# Minibinder variants against a CENP-V/GFA domain

The target is a CENP-V/GFA domain-containing protein from leotiomyceta.

Target sequence: MQVGGCSIESVTTTTGSCLCNACTYAYTGSPALKAICHCISCRKISGGSNTVNYAVPEGNFSVTGGSPKSFSKDHEYGMVLTVFFCPDCGSTLWKEATAEQLKGFKLVQAGTLTESEKLDDGVDAEFYTTTRVPWLVALSGVDKRAEF

Starting binder: DEDAEFRRRLQELFRRLSAGAKARDQDEAMKALDEIAELYKKRGVILTPKQFKLLLALRFKIADGKKFTEEEEEEVNKMAQDIKDAVNAGLNQ

This is the structural model for those sequences.
């Protein structure tokens, strides 16, 4: 919360939930990065071709309902990846990674946002483009990284 | 006092960040960023979304072994000054 005589931004709150609504979360402010990750682990996490990740400062994020469960696995590039999901319906809500680049951030899974139109603004980057499925067209105008 | 110590330590940490990045010393530059983050937490500094975006971008640059652009260096210096100014004004307490 900004206090004092110099507040230049209104504080926004974004909420999200799992499929069954038993687990909910919220974050304040804007994500520091929006990225699509095409790595194989993200395919398995989503059950699709990729994950869409909003990197949110950990201090701006809170669980507001339910008790998400976690699962940790060594990523193939030496980081530990932890997924947080609803134990009732299985929806993955956010991830955490021990990569130095992401220290201090939670990776909110954009598909779980309550306000689905937030995804209309697009993303900043694509990661692991070497494993992007060939039938998906690379996004124009975004940063592209072959790996992380 | 505590404000003067905070400003001195913050100035030193940003100097270490810049020196580490210039030398392509990834470990030292990342360590400086981590210590900056801890200093903010202990002092209760509330960072703006733009400042979080900058910090995340710098972490990626350091991990890639890349130098900061002139614009990035200016943004880092501005961030350091803005935080010092906010602490002096009592906005983060």
């Amino acid at each position: 919360m900004q206090v004092g005589g110099c507040s230049i931004e209104s504080v926004t709150t974004t909420t999200g939930s799992c499929l069954c609504n038993a687990c909910t979360y919220a974050y304040t402010g804007s994500p520091a990065l929006k990225a699509i990750c095409h790595c194989i682990s993200c395919r398995k996490i989503s059950g699709g071709s990729n994950t869409v990740n909003y990197a949110v400062p950990e201090g701006n994020f809170s669980v507001t309902g339910g008790s998400p469960k976690s699962f940790s696995k060594d990523h193939e590039y030496g980081m530990v990846l932890t997924v947080f999901f609803c134990p009732d319906c299985g929806s993955t809500l956010w991830k955490e990674a021990t990569a130095e680049q992401l220290k201090g951030f939670k990776l909110v899974q954009a598909g779980t946002l309550t306000e689905s139109e937030k995804l209309d603004d697009g993303v900043d980057a694509e990661f692991y483009t070497t494993t992007r499925v060939p039938w998906l067209v690379a996004l124009s105008g975004v940063d592209k990284r072959a790996e992380f | 006092d505590e404000d003067a110590e905070f400003r001195r330590r913050l100035q030193e940490l940003f100097r270490r960040l810049s020196a580490g990045a210039k030398a392509r010393d990834q470990d030292e530059a990342m360590k400086a960023l981590d210590e900056i983050a801890e200093l903010y937490k202990k002092r209760g500094v509330i960072l703006t979304p733009k400042q979080f975006k900058l910090l995340l971008a710098l972490r990626f640059k350091i991990a890639d072994g890349k130098k900061f652009t002139e614009e990035e260096e200016e943004e880092v210096n501005k961030m350091a000054q803005d935080i010092k100014d906010a602490v002096n004004a009592g906005l983060n307490q």

All structures and effects described here are computational predictions, evaluated at the binding interface rather than measured.

## Helix 2 and the adjoining loop

What happens when the binder takes D34S in helix 2 and I46T in the following loop?

Prediction: The variant scores below its parent, the best design so far. Binder Asp34 lies near the like-charged target Glu100 but packs against target Lys103 and forms a salt bridge with it. Serine keeps no stable contact, and the binder docks differently. Position 46 has no lasting contact in either form.

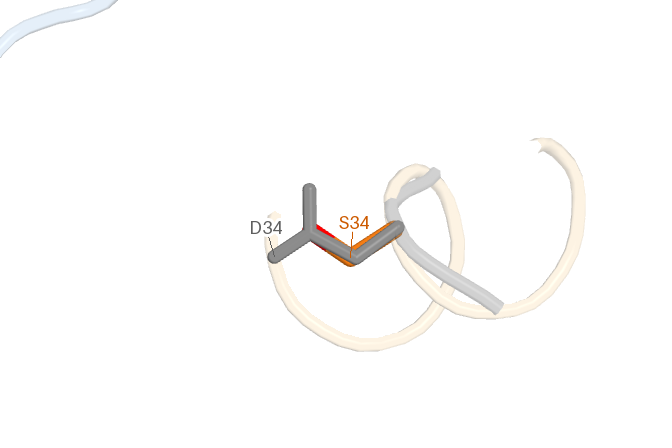
D34S with the old binder overlaid on the new pose and no target residue near enough to draw; close-ups show old side chains gray, new ones orange and target residues blue. Only one of the repeated predictions is pictured each time, with dashes for its possible hydrogen bonds; some don't hold up in repeat predictions, and the text doesn't count them.

## Along helix 3

How does the parent respond to K53R and F60M?

Prediction: Modelled binding is greatly reduced, and the variant cannot be placed reliably. In the parent, Lys53 rests on target Ala32, while Phe60 sits among target Leu33, Gln101, Leu102, Phe127 and Phe148. Flexible methionine may be a poor substitute for a flat ring in this largely nonpolar patch, though either edit could be responsible.

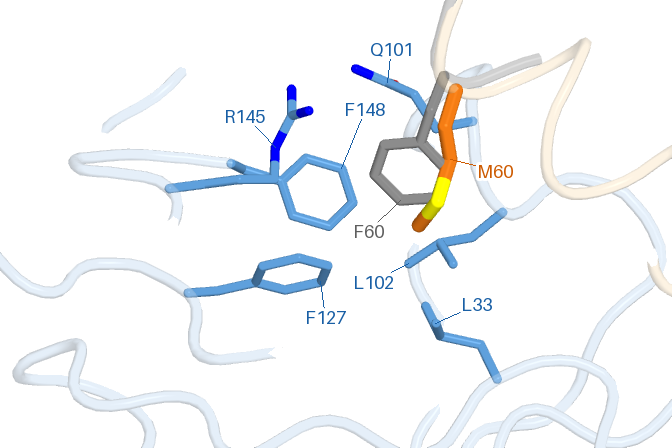
F60M with target Leu33, Gln101, Leu102, Phe127, Arg145 and Phe148.

What about Q11R in helix 1, together with P49V in helix 3?

Prediction: The pair scores far below the parent, with no dependable docking. Binder Gln11 has no stable target contact and Pro49 only grazes target Ser30, so the contacts do not explain the loss.

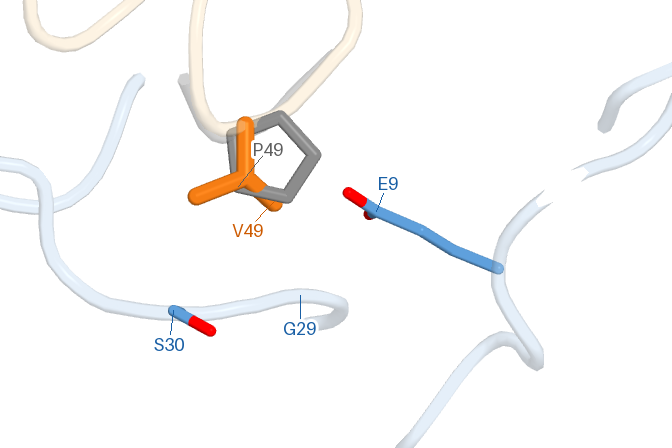
P49V with target Glu9, Gly29 and Ser30.

Where do L56I and R59F leave the design?

Prediction: Computed affinity falls sharply, and the binding position becomes uncertain. The parent's Leu56 nestles against target Ala32, Leu33 and Phe105. Its Arg59 forms a salt bridge with target Glu100, hydrogen-bonds to that residue's backbone and leans on Gln101. Phenylalanine can make neither polar bond, and isoleucine's earlier branching may also spoil the fit.

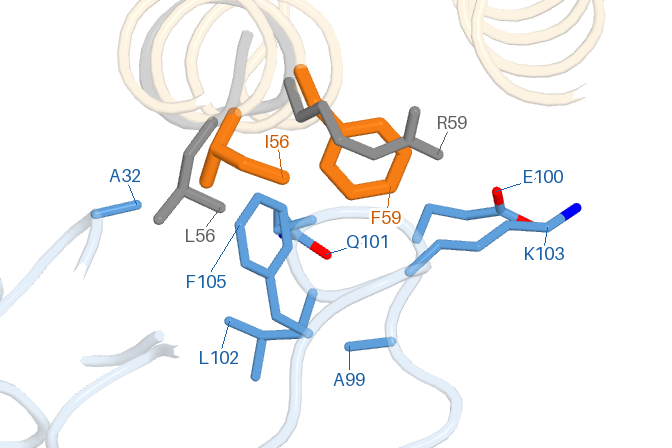
L56I and R59F with target Ala32, Ala99, Glu100, Gln101, Leu102, Lys103 and Phe105.

Suppose the edits are K53L and F60D?

Prediction: They are predicted to be highly damaging, leaving no credible pose. Aspartate brings a charge to where the binder's ring meets target leucines and phenylalanines, which is probably costly. The effect of replacing Lys53 beside target Ala32 cannot be separated out.

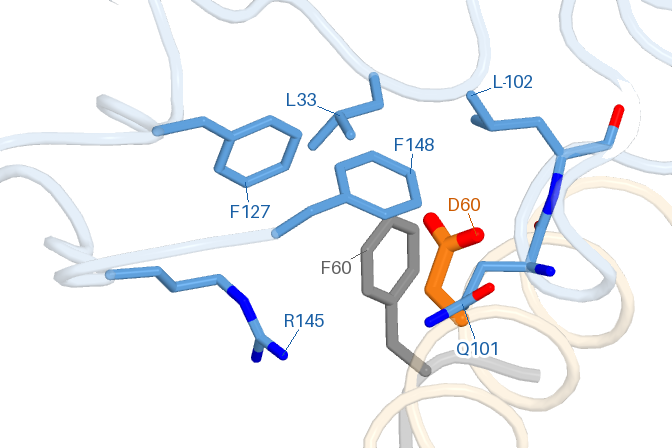
F60D with target Leu33, Gln101, Leu102, Phe127, Arg145 and Phe148.

What follows from F52L and F60Y?

Prediction: The modelled interaction gets much weaker, and no trustworthy complex emerges. Binder Phe52 lies against target Pro57 and Phe105, and leucine offers less surface there. Tyrosine preserves the ring at binder position 60 but adds a hydroxyl that may lack room or a bonding partner.

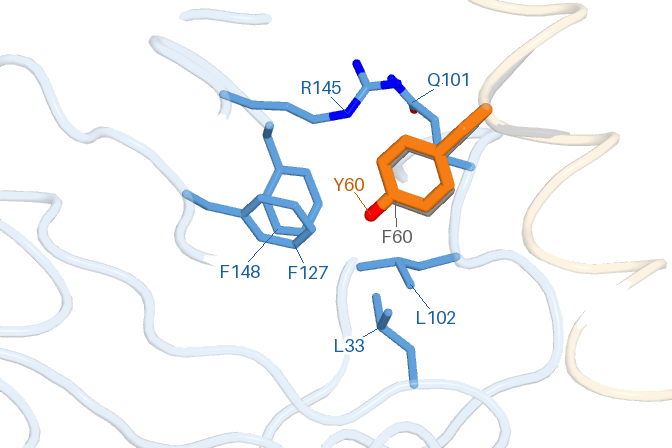
F60Y with target Leu33, Gln101, Leu102, Phe127, Arg145 and Phe148.

## Where helices 2 and 3 meet the target

And if F52L is paired with K41L in helix 2?

Prediction: Expected binding is reduced. Binder Leu41 loses the lysine's salt bridge to target Glu58, while Leu52 keeps target Pro57 but loses Phe105. Since this variant still docks, F52L alone probably does not account for the previous result, which casts suspicion on F60Y.

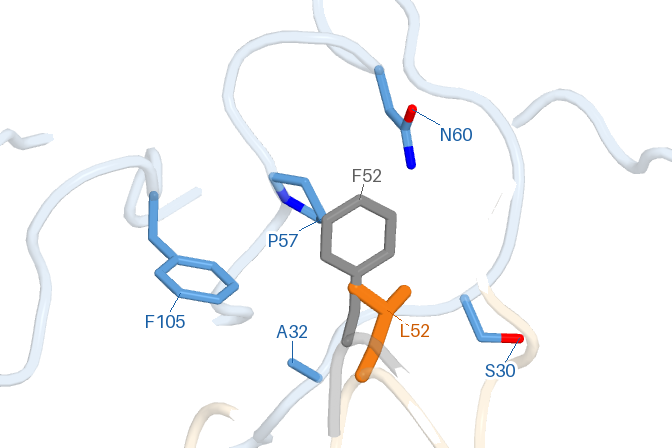
F52L with target Ser30, Ala32, Pro57, Asn60 and Phe105.

How do K22R in helix 1 and D34N in helix 2 fare?

Prediction: Computed affinity rises, and this variant becomes the parent. Binder Asn34 still packs against target Lys103, giving up that salt bridge, and now hydrogen-bonds to target Glu100. A neutral amide plausibly removes repulsion while keeping contacts that serine could not. Binder Arg59 loses its salt bridge to Glu100. Position 22 has no stable contact before or after, although a contribution from K22R is not excluded.

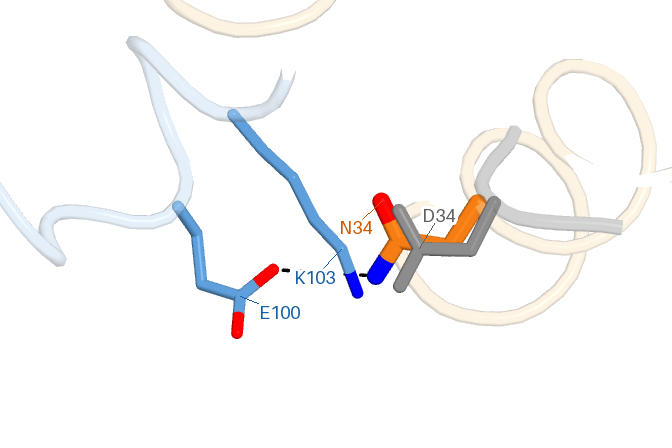
D34N with target Glu100 and Lys103.

What do F52R and D64Q do to helix 3?

Prediction: The variant scores far below the parent and has no reliable placement. Arginine puts a charge where the binder's ring meets nonpolar target Pro57 and Phe105. Neutral glutamine cannot reproduce the salt bridge from binder Asp64 to target Arg145. Either could matter.

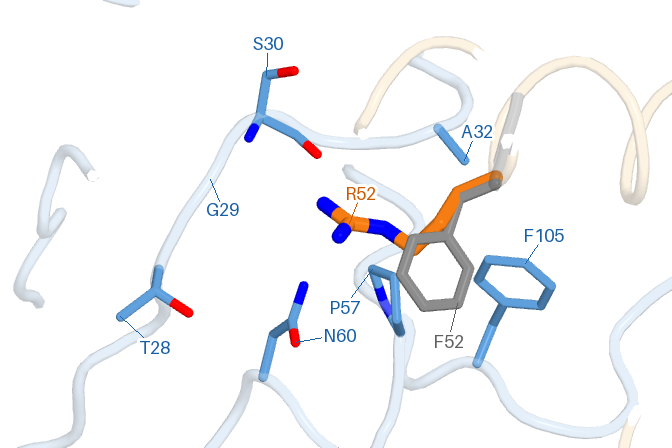
F52R with target Thr28, Gly29, Ser30, Ala32, Pro57, Asn60 and Phe105.

What comes of M30F in helix 2 with P49D in helix 3?

Prediction: The modelled interaction gets weaker. The binder adopts a different pose, with Phe30 on target Ser30 and Ala32, whereas Met30 rests on Glu100. Binder Asp49 pairs with target Arg145 instead of brushing Ser30 as the proline does. These contacts belong to another arrangement, so they say little about either edit in the parent's pose.

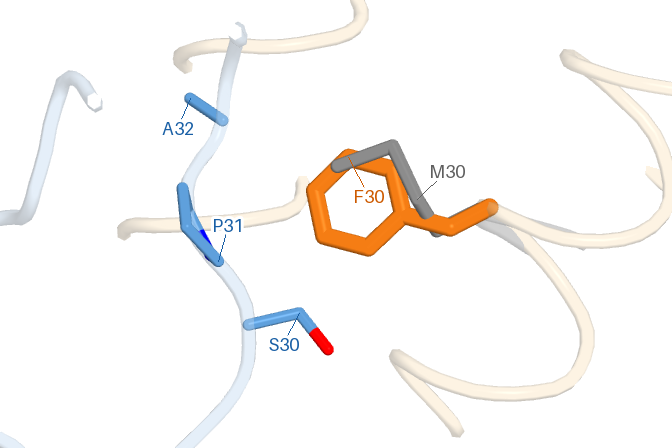
M30F with target Ser30, Pro31 and Ala32.

What if M30F comes with F52H?

Prediction: The combination scores above the parent, and both edits are carried forward. Here binder Phe30 packs on target Glu100, as the methionine does, and binder Arg59 regains its salt bridge to that residue. Binder His52 retains target Pro57 but loses Phe105, suggesting that the latter contact is dispensable. Neither edit can be credited alone.

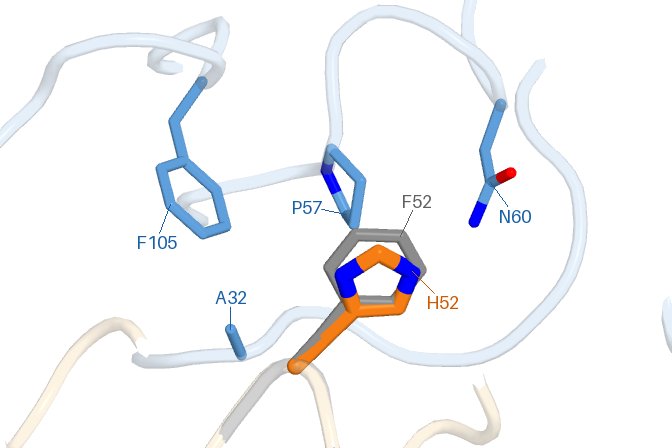
F52H with target Ala32, Pro57, Asn60 and Phe105.

On this parent, what is the effect of P49D and Q51N?

Prediction: They are predicted to be advantageous, and the variant is the new parent. Where binder Pro49 only skims target Glu9 and Ser30, aspartate packs against Gly29 and Ser30 and hydrogen-bonds to the serine's side chain and backbone. A short hydrogen-bond acceptor seems suited to this loop, although its earlier appearance shows that context matters. Binder Phe60 also gains contact with target Arg145. Position 51 holds no lasting contact either way.

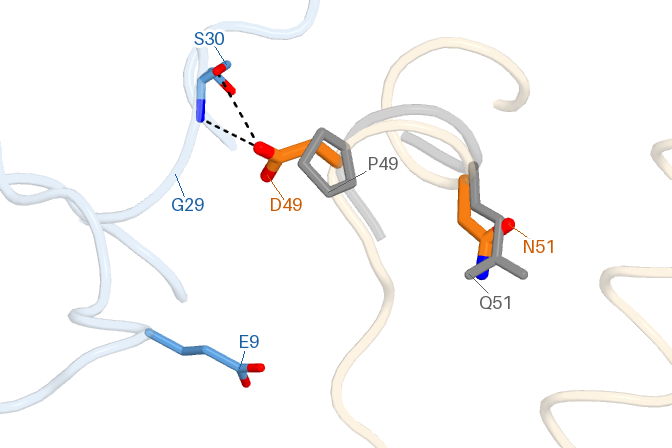
P49D and Q51N with target Glu9, Gly29 and Ser30.

## Around binder positions 41 and 48

How does the design take K41Y in helix 2 and T48S in the loop?

Prediction: Expected affinity falls steeply. Binder Tyr41 only grazes target Pro57, Glu58, Gly59 and Gly104, and the salt bridge to Glu58 is gone. The pose shifts: binder Leu56 leaves target Leu33, and Arg59 trades its bonds to Glu100 for hydrogen bonds to the backbone of target Gln101 and Lys103. Binder His52 picks up target Phe105. Position 48 has no stable contact with either side chain.

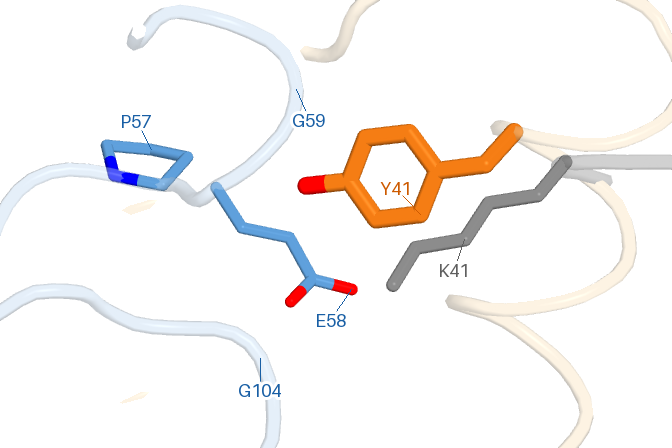
K41Y with target Pro57, Glu58, Gly59 and Gly104.

And K41Y alongside A37M, also in helix 2?

Prediction: Modelled binding is greatly reduced. Binder Met37, like the alanine, finds no lasting partner, and Tyr41 merely brushes target Glu58 and Gly59. Both tyrosine variants and the earlier leucine variant lose the salt bridge and fall behind, suggesting that the lysine's charge matters.

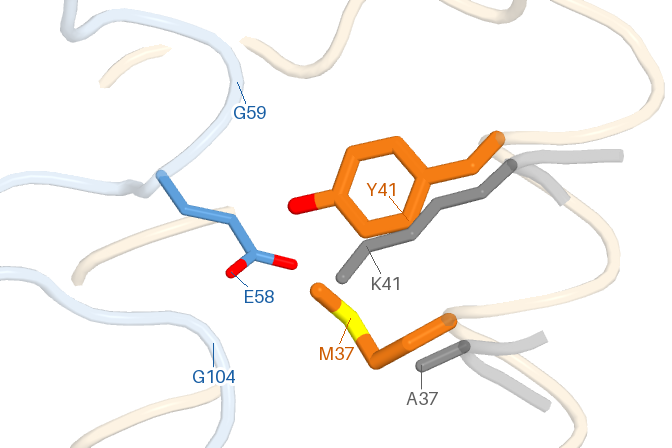
K41Y and A37M with target Glu58, Gly59 and Gly104.

What happens with G20A in helix 1 and T48S?

Prediction: Computed binding is essentially unchanged, and the parent stays. Neither binder position has a stable target contact before or after. T48S appears tolerated, which points further to K41Y as the cause of their joint loss.

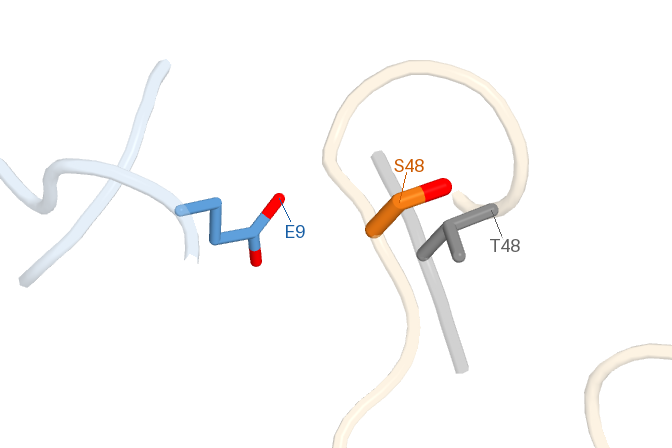
T48S with target Glu9.

## What the target favors

The best design carries K22R, M30F, D34N, P49D, Q51N and F52H. It scores far above the start, with a confidently predicted interface.

Final binder: DEDAEFRRRLQELFRRLSAGARARDQDEAFKALNEIAELYKKRGVILTDKNHKLLLALRFKIADGKKFTEEEEEEVNKMAQDIKDAVNAGLNQ

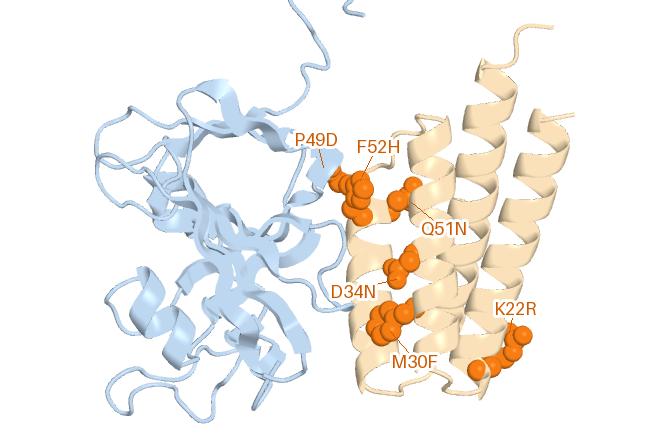
The final complex, with the target pale blue, the binder pale orange and side chains that differ from the start as orange spheres.

The predictions favor a nonpolar center on binder helix 3: Leu56 against target Ala32, Leu33 and Phe105, and Phe60 against target Gln101, Leu102, Phe127, Arg145 and Phe148. Around it they favor complementary charges, with binder Lys41, Arg59 and Asp64 facing target Glu58, Glu100 and Arg145, respectively.

At the edges, they favor a neutral amide at binder position 34 and a packing side chain at 30, both beside target Glu100. A compact ring at 52 suits target Pro57, and aspartate at 49 can hydrogen-bond to target Ser30.

Because every variant pairs two edits, these preferences remain inferences. The predictions argue against methionine, aspartate or tyrosine at binder position 60, against uncharged replacements for Lys41 and, more tentatively, against disturbing Lys53, Leu56, Arg59 or Asp64.